The target is an AlpA family phage regulatory protein.

Target sequence: MIEKYYRVKDLVNYPERPAKDYVDRSGRRRRLSHKPASTGLLNIAESTFWKMIRRGDFPEPTYLTASMPTWKESQIKQWLEQKGKQVA

Starting minibinder sequence: SNKIVSAKEMKKALKKLKKAGKDQKKRDKARKDFLKALGLEDEEDEVGNLLQYVQPSGQVDKFAEKVLEYMDGEDVSSEELYDFLLELRDEFQ

In silico complex, binder last:
Amino acid sequence: MIEKYYRVKDLVNYPERPAKDYVDRSGRRRRLSHKPASTGLLNIAESTFWKMIRRGDFPEPTYLTASMPTWKESQIKQWLEQKGKQVA
Amino acid sequence: SNKIVSAKEMKKALKKLKKAGKDQKKRDKARKDFLKALGLEDEEDEVGNLLQYVQPSGQVDKFAEKVLEYMDGEDVSSEELYDFLLELRDEFQ
């Protein structure tokens, strides 16, 4: 069994975004699609996650492709354990 | 807010995003400048989150290309541009 990897979208919460139709400058109709609300593994807001990243408070990612950051399950478990000691 | 976003200002803001490289201080500054060009004061916005994804993921050039292509050298209302950026976010994640 291969160790599970998590992407940003697997880790953080997203708010619902309602669908919206709009017309661009050239008169073309465009549609902003509906996105349902979702909860990630860490149950934190996406902005909170990026604050943690900027502060160096989260493990370094492994890039599965040149552009897709991922984290191993073991990295996340270790990070959670460290946070549990700080809160305890 | 519903200000008019200058194509010239946006081009400068996008150039800063591209030039920031891996320097976190430069990334933060470029992101703040981009949001300011949209008339936004809050870094915790969905567009701010999009920028924090695209900068380290190596997709800044593609992002900049799509924004500039959309504007096509024309000034655009911040409300319209914001809606486009949310649509564009779907493409990058």
């Amino acid at each position: 069994m291969i160790e599970k990897y998590y992407r940003v979208k697997d880790l953080v919460n997203y708010p619902e975004r309602p669908a919206k139709d709009y017309v661009d400058r050239s008169g073309r109709r465009r549609r902003l699609s509906h996105k349902p609300a979702s909860t990630g593994l860490l149950n934190i807001a996406e902005s909170t996650f990026w604050k943690m990243i900027r502060r160096g408070d989260f493990p370094e990612p492994t890039y599965l492709t040149a552009s897709m950051p991922t984290w191993k399950e073991s990295q996340i478990k270790q990070w959670l354990e460290q946070k549990g000691k700080q809160v305890a | 807010s519903n200000k008019i976003v200058s194509a010239k200002e946006m081009k400068k803001a996008l150039k800063k995003l591209k030039k920031a490289g891996k320097d976190q201080k430069k990334r933060d500054k470029a992101r703040k400048d981009f949001l300011k060009a949209l008339g936004l004061e809050d870094e915790e916005d969905e567009v701010g989150n999009l920028l924090q994804y695209v900068q380290p993921s190596g997709q800044v050039d593609k992002f900049a290309e799509k924004v500039l292509e959309y504007m096509d050298g024309e000034d655009v209302s911040s409300e319209e541009l914001y809606d486009f950026l949310l649509e564009l976010r779907d493409e990058f994640q």

Every structure and every effect on binding described here is computed rather than measured.

Q: What does Gln52Tyr, in helix 3 of the starting binder, do?

A: Predicted affinity decreases. Tyrosine keeps glutamine's contact with target Trp50 and its hydrogen bond to target Arg54, but binder Pro56 and Gln59 lose their contacts with target Tyr63 and Ser67. The larger ring may displace the neighbouring stretch. The starting design remains the parent, on which the next variant is built.

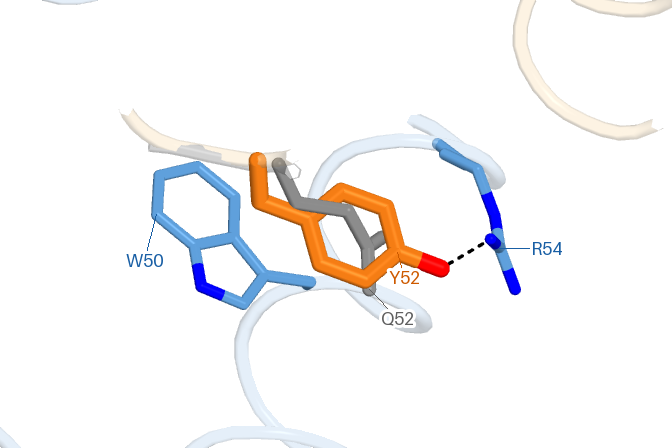
Gln52Tyr beside target Trp50 and Arg54, with the old side chain gray, the new one orange and target residues blue. The close-ups each come from a single predicted structure, whose polar contacts are dashed; the text goes by what most predictions agree on, which may be fewer bonds.

Q: How does Gln52Met compare with the parent?

A: Predicted binding is about the same. Methionine lies against target Trp50 and Arg54 without glutamine's hydrogen bond, which suggests that this bond is dispensable when a flexible side chain fills the space. Gln52 stays.

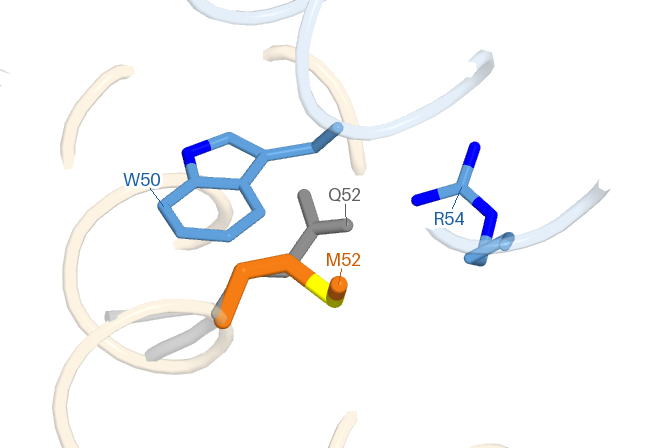
Gln52Met with target Trp50 and Arg54.

Q: What follows from Arg89Tyr in helix 5?

A: Predicted affinity increases greatly. Arginine's salt bridge to target Glu46 gives way to a tyrosine that both hydrogen-bonds to that glutamate and rests against it. A rigid ring with a polar tip probably fits here better than a long, mobile cation, even though some backbone hydrogen bonds disappear elsewhere. This variant becomes the parent.

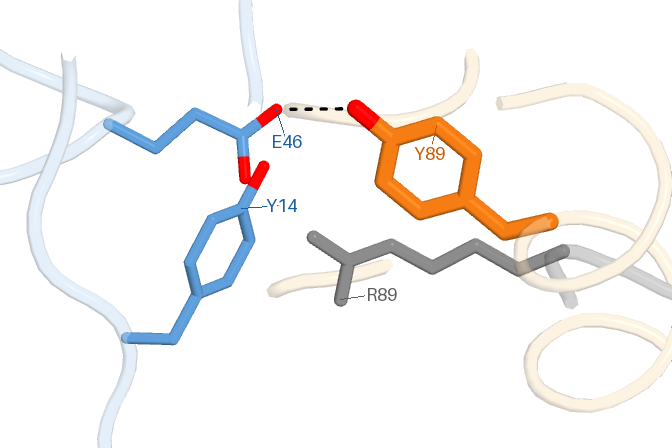
Arg89Tyr with target Tyr14 and Glu46.

Q: What happens with Asn49Met/Tyr53Thr/Asp75Trp?

A: The combination is expected to hurt badly and is dropped. In the parent, Asn49 touches target Glu46 and Trp50, Tyr53 covers target Val8, Trp50 and Pro69, and loop residue Asp75 grazes target Arg25. The variant cannot be placed reliably, so its contacts are unknown. Removing a ring from a hydrophobic patch is a plausible cost, but the mutations are not separated here.

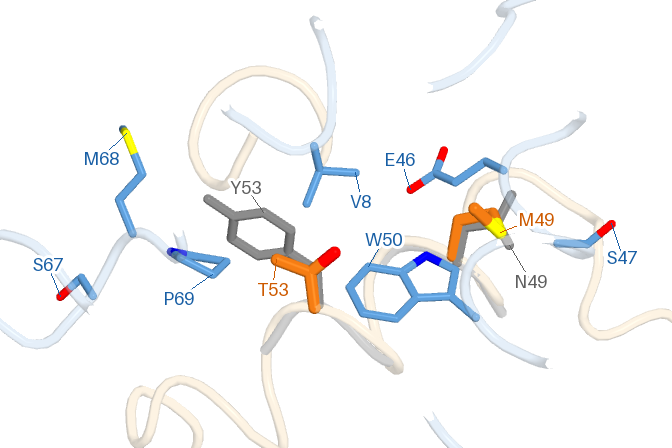
Tyr53Thr and Asn49Met laid onto the parent's pose, near target Val8, Glu46, Trp50 and Pro69.

Q: How does the loop mutation Val76Ile fare?

A: It leaves predicted affinity essentially unchanged. Both branched side chains lean on target Arg25. New contacts appear elsewhere, including a salt bridge from binder Glu43 to target Arg54, but bring no clear benefit. Val76 stays.

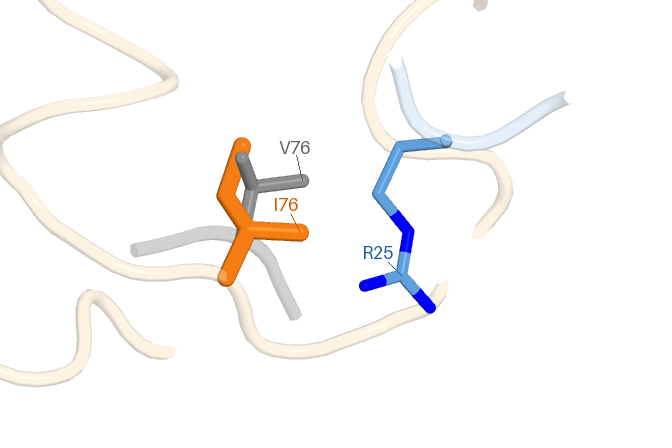
Val76Ile beside target Arg25.

Q: What is the effect of Asn49His in helix 3?

A: It is predicted to impair binding severely. Asparagine fits against target Glu46 and Trp50, whereas histidine yields no dependable model of the complex. The ring may be too large for this spot. The parent is kept.

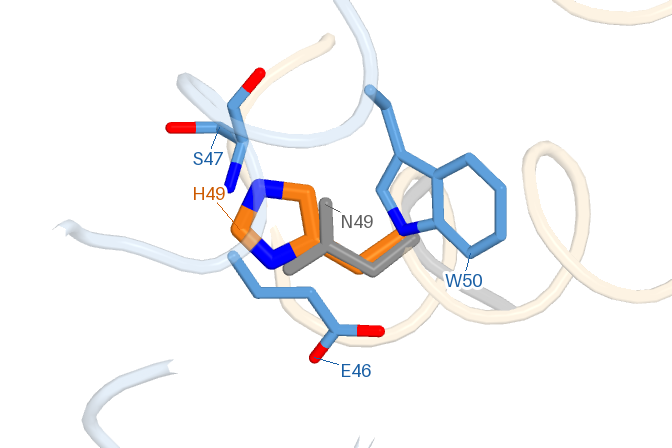
Asn49His laid onto the parent's pose, with target Glu46, Ser47 and Trp50.

Q: What about Asn49Ala/Gln52Tyr/Gly58Phe?

A: Predicted affinity decreases, so the parent stands. Binder Ala49 reaches target Glu46 but no longer Trp50, and binder Tyr52 touches target Trp50 without the hydrogen bond to Arg54. In the binder's loop, Gly58's backbone hydrogen bond to target Ala66 is lost, and phenylalanine finds no stable partner. Any of these losses could contribute.

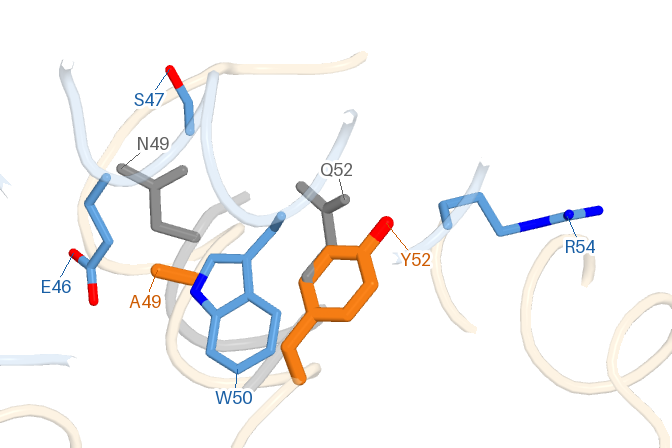
Asn49Ala and Gln52Tyr with target Glu46, Ser47, Trp50 and Arg54.

Q: What does Leu86Trp in helix 5 do?

A: It is expected to hurt a great deal and is not kept. Leucine sits against target Leu32; tryptophan preserves that contact and also reaches target Arg17, while hydrogen bonds form elsewhere. These contacts do not explain the result, though the bulky ring may be hard to accommodate.

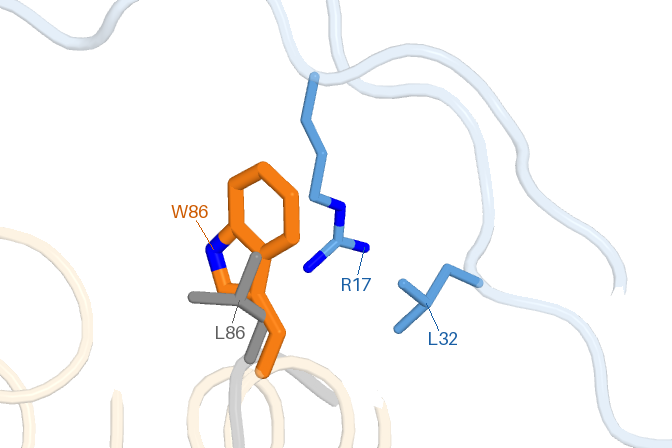
Leu86Trp with target Arg17 and Leu32.

Q: How does Asn49Met fare alone?

A: Predicted affinity decreases sharply. With asparagine gone from beside target Glu46 and Trp50, the binder has no trustworthy placement. As with histidine, limited room is a reasonable inference, and this mutation could by itself account for the outcome of Asn49Met/Tyr53Thr/Asp75Trp. Asn49 stays.

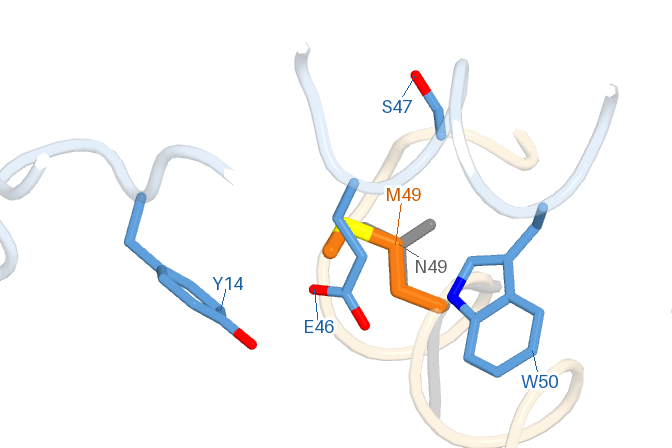
Asn49Met laid onto the parent's pose, with target Tyr14, Glu46, Ser47 and Trp50.

Q: What comes of Asp83Leu in helix 5?

A: It is predicted to improve binding. Leucine gives up aspartate's salt bridge to target Lys20 but still lies against Lys20 and Tyr22. The lysine's hydrocarbon stem and the aromatic ring may prefer an uncharged neighbour, which is cheaper to remove from water. Binder Glu43 and Gln93 also gain polar contacts with target Arg54 and Lys35. The new parent carries Leu83 and Tyr89.

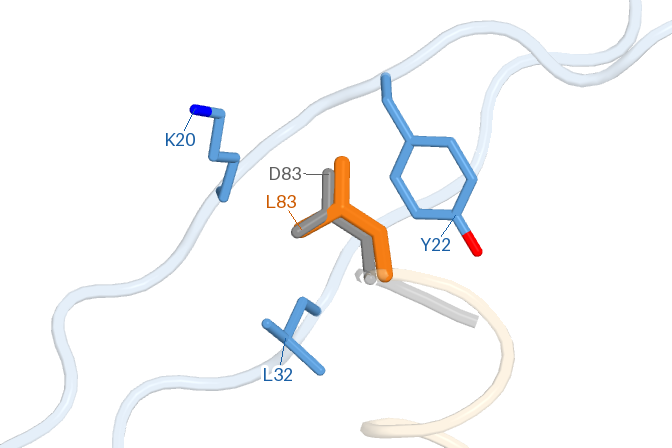
Asp83Leu with target Lys20, Tyr22 and Leu32.

Q: What happens with Arg31Leu/Asn49Ala/Tyr89Asn?

A: This set is expected to hurt severely and is discarded. It removes binder Arg31's positive charge from beside target Arg54, shortens the side chain facing target Glu46 and Trp50, and takes away the tyrosine bonded to target Glu46. No reliable bound arrangement emerges. Losing Tyr89 is a likely contributor, given its earlier effect, but is not tested alone.

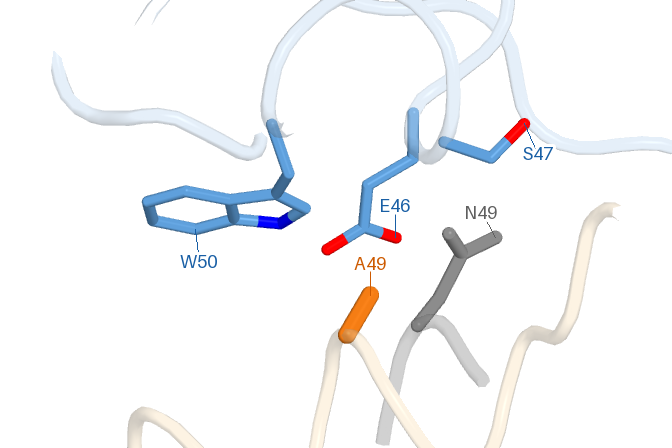
Asn49Ala with target Glu46, Ser47 and Trp50.

Q: And Gln24Met/Phe84Arg/Leu86Phe?

A: Predicted affinity decreases steeply. Binder Met24 loses glutamine's marginal contact with target Arg54, while Phe86 still meets target Leu32. Binder Arg84 puts a positive charge against target Arg30, where phenylalanine rests in the parent, and binder Gln52 loses its hydrogen bond to target Arg54. Repulsion at 84 and bulk at 86 are both plausible causes. The parent is unchanged.

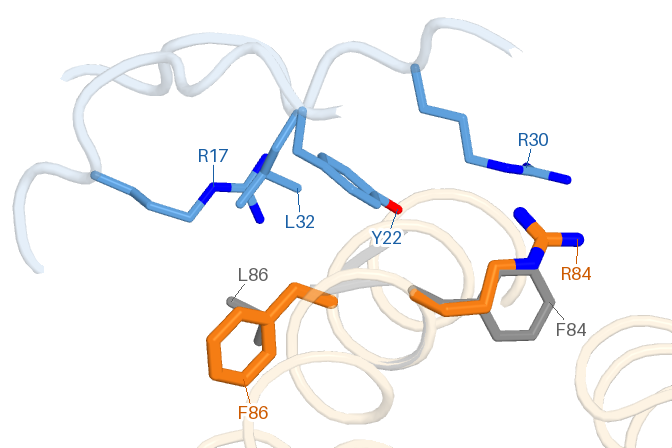
Phe84Arg and Leu86Phe with target Arg17, Tyr22, Arg30 and Leu32.

Q: What is the effect of Gln24Glu/Gln52Asn/Pro56Tyr?

A: Together they are expected to help. Where proline only brushes target Tyr63, binder Tyr56 spreads over target Trp50, Ile53 and Arg54 and makes a backbone hydrogen bond to Tyr63. Binder Asn52 preserves glutamine's contacts with target Trp50 and Arg54, and Glu24 stays peripheral. Covering this largely hydrophobic patch may outweigh contacts lost elsewhere, although no mutation is isolated. All three pass into the new parent.

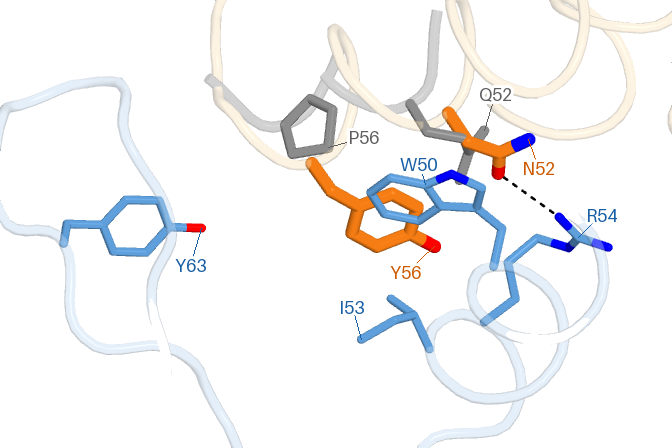
Pro56Tyr and Gln52Asn with target Trp50, Ile53, Arg54 and Tyr63.

Q: How does Glu24Tyr/Leu83Tyr/Gln93Tyr fare?

A: It is predicted to impair binding and is set aside. Binder Tyr24 has no lasting contact, and Tyr83 meets target Lys20 and Tyr22 as leucine does. At the binder's tip, Gln93 contacts target Lys9 and Tyr14; tyrosine keeps both partners and adds target Glu46, against which binder Tyr89 stops packing. The two rings may compete for that glutamate, but the cause is unresolved.

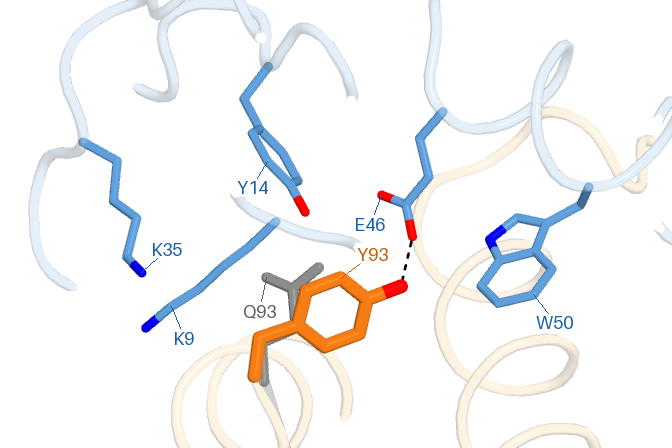
Gln93Tyr with target Lys9, Tyr14, Lys35, Glu46 and Trp50.

Q: What does Glu80His in helix 5 do?

A: Little change in binding is expected. Glutamate touches target Tyr22 and Asp24 and hydrogen-bonds to the backbone of Arg25. Histidine stays against target Tyr22 and bonds to the backbone of Val23, apparently an even exchange. Glu80 stays.

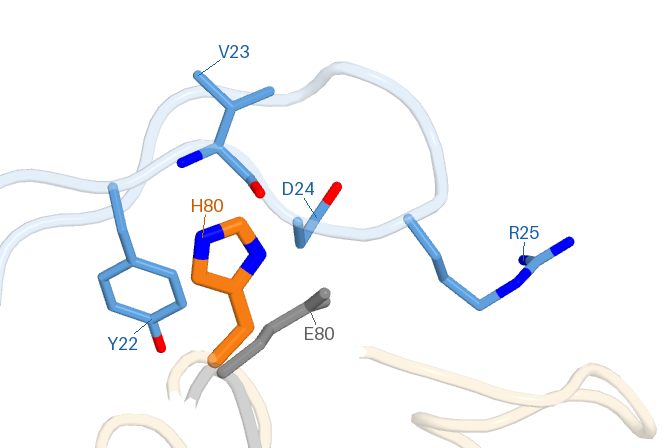
Glu80His with target Tyr22, Val23, Asp24 and Arg25.

Q: What about Ser57Gln in helix 3?

A: Predicted affinity holds steady. Either side chain touches target Pro69, so the extra length seems to add nothing, and contacts elsewhere are both gained and lost. The parent keeps serine.

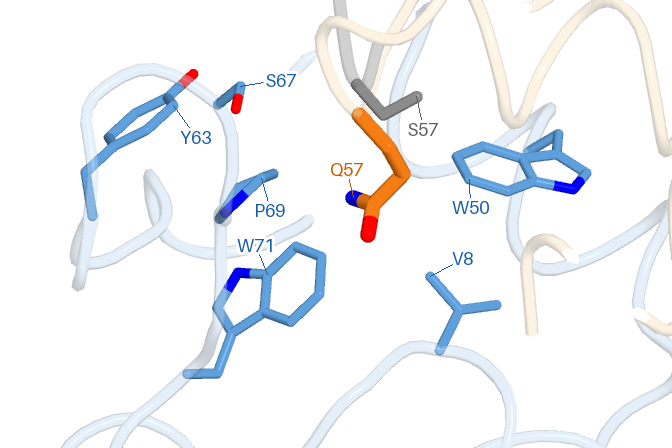
Ser57Gln among target Val8, Trp50, Tyr63, Ser67, Pro69 and Trp71.

Q: What follows from Asn52Gln/Leu83Asp/Tyr89Arg, which restores three starting residues?

A: Predicted affinity decreases. Binder Gln52 makes the same contacts as asparagine, and Asp83 recovers the salt bridge to target Lys20, but Arg89 has no steady partner to replace tyrosine's hold on target Glu46. This agrees with the single mutations at 83 and 89, and the parent stands.

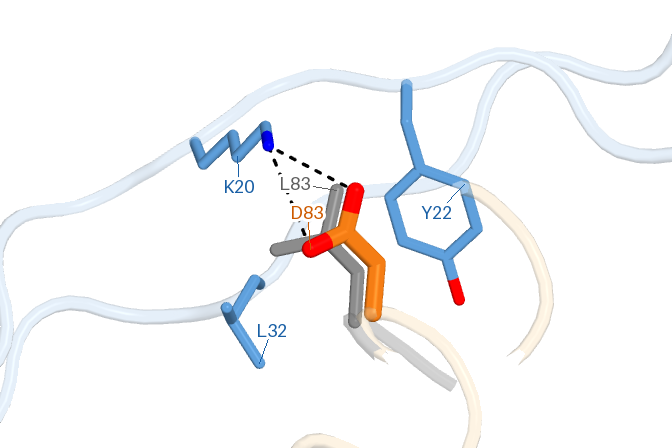
Leu83Asp with target Lys20, Tyr22 and Leu32.

Q: What is the effect of Asp90Ser in helix 5?

A: It is expected to make little difference. Aspartate forms salt bridges with target Arg17 and Lys35, which serine scarcely reaches. Those bridges may be worth little, or a new one from binder Glu24 to target Arg54 may compensate. Asp90 stays.

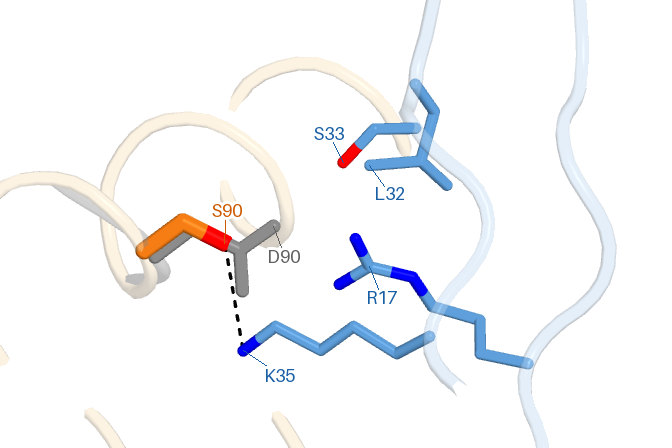
Asp90Ser with target Arg17, Leu32, Ser33 and Lys35.

Q: How does Glu44Asp/Asn49Ala/Leu83Asn compare with the parent?

A: Predicted binding is much the same, and the parent is retained. Binder Asp44 keeps the loop's salt bridge to target Lys51, Ala49 loses touch with target Trp50, and Asn83 holds target Tyr22 but not Lys20. Binder Glu24 again pairs with target Arg54. Unless effects cancel, position 49 accepts a smaller residue, and lack of charge may matter more at 83 than hydrophobicity.

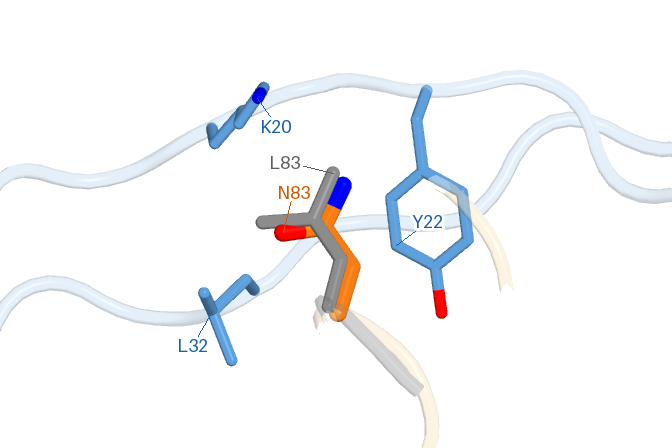
Leu83Asn with target Lys20, Tyr22 and Leu32.

The best design overall is Gln24Glu/Gln52Asn/Pro56Tyr/Asp83Leu/Arg89Tyr, whose predicted affinity is far above that of the starting binder.

Final sequence: SNKIVSAKEMKKALKKLKKAGKDEKKRDKARKDFLKALGLEDEEDEVGNLLNYVQYSGQVDKFAEKVLEYMDGEDVSSEELYLFLLELYDEFQ

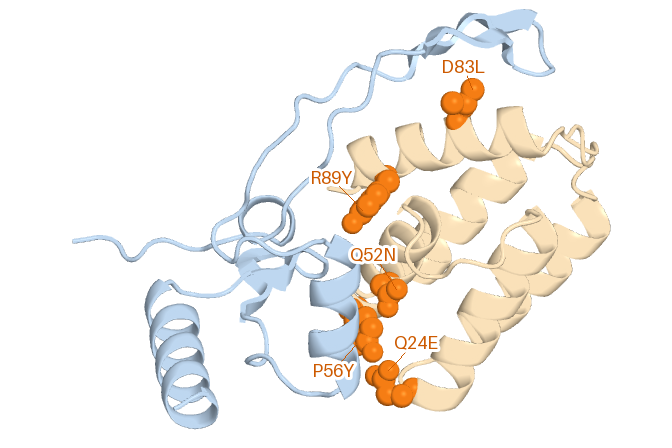
The whole final complex, with the target pale blue, the binder pale orange and side chains that differ from the start as orange spheres.

The predictions favor a binder that grips this target mainly through helices 3 and 5. On helix 3, they favor tyrosines at 53 and 56 over the patch around target Trp50, although both positions are changed only in combinations. Binder position 52 accepts glutamine or methionine, and asparagine alongside Tyr56, while position 49 is best kept small.

On helix 5, the clearest preferences are tyrosine at 89, against target Glu46, and an uncharged residue such as leucine at 83, against target Lys20 and Tyr22. The favored design also keeps Phe84 beside target Arg30 and Leu86 beside target Leu32. Binder positions 57, 76, 80 and 90 each tolerate the substitution tried.

The predictions disfavor histidine or methionine at binder position 49, tyrosine at 52, tryptophan at 86 and, less certainly, a positive charge at 84. Although the target offers many charged residues, well-fitted neutral side chains at 83 and 89 serve predicted binding better than the salt bridges they replace.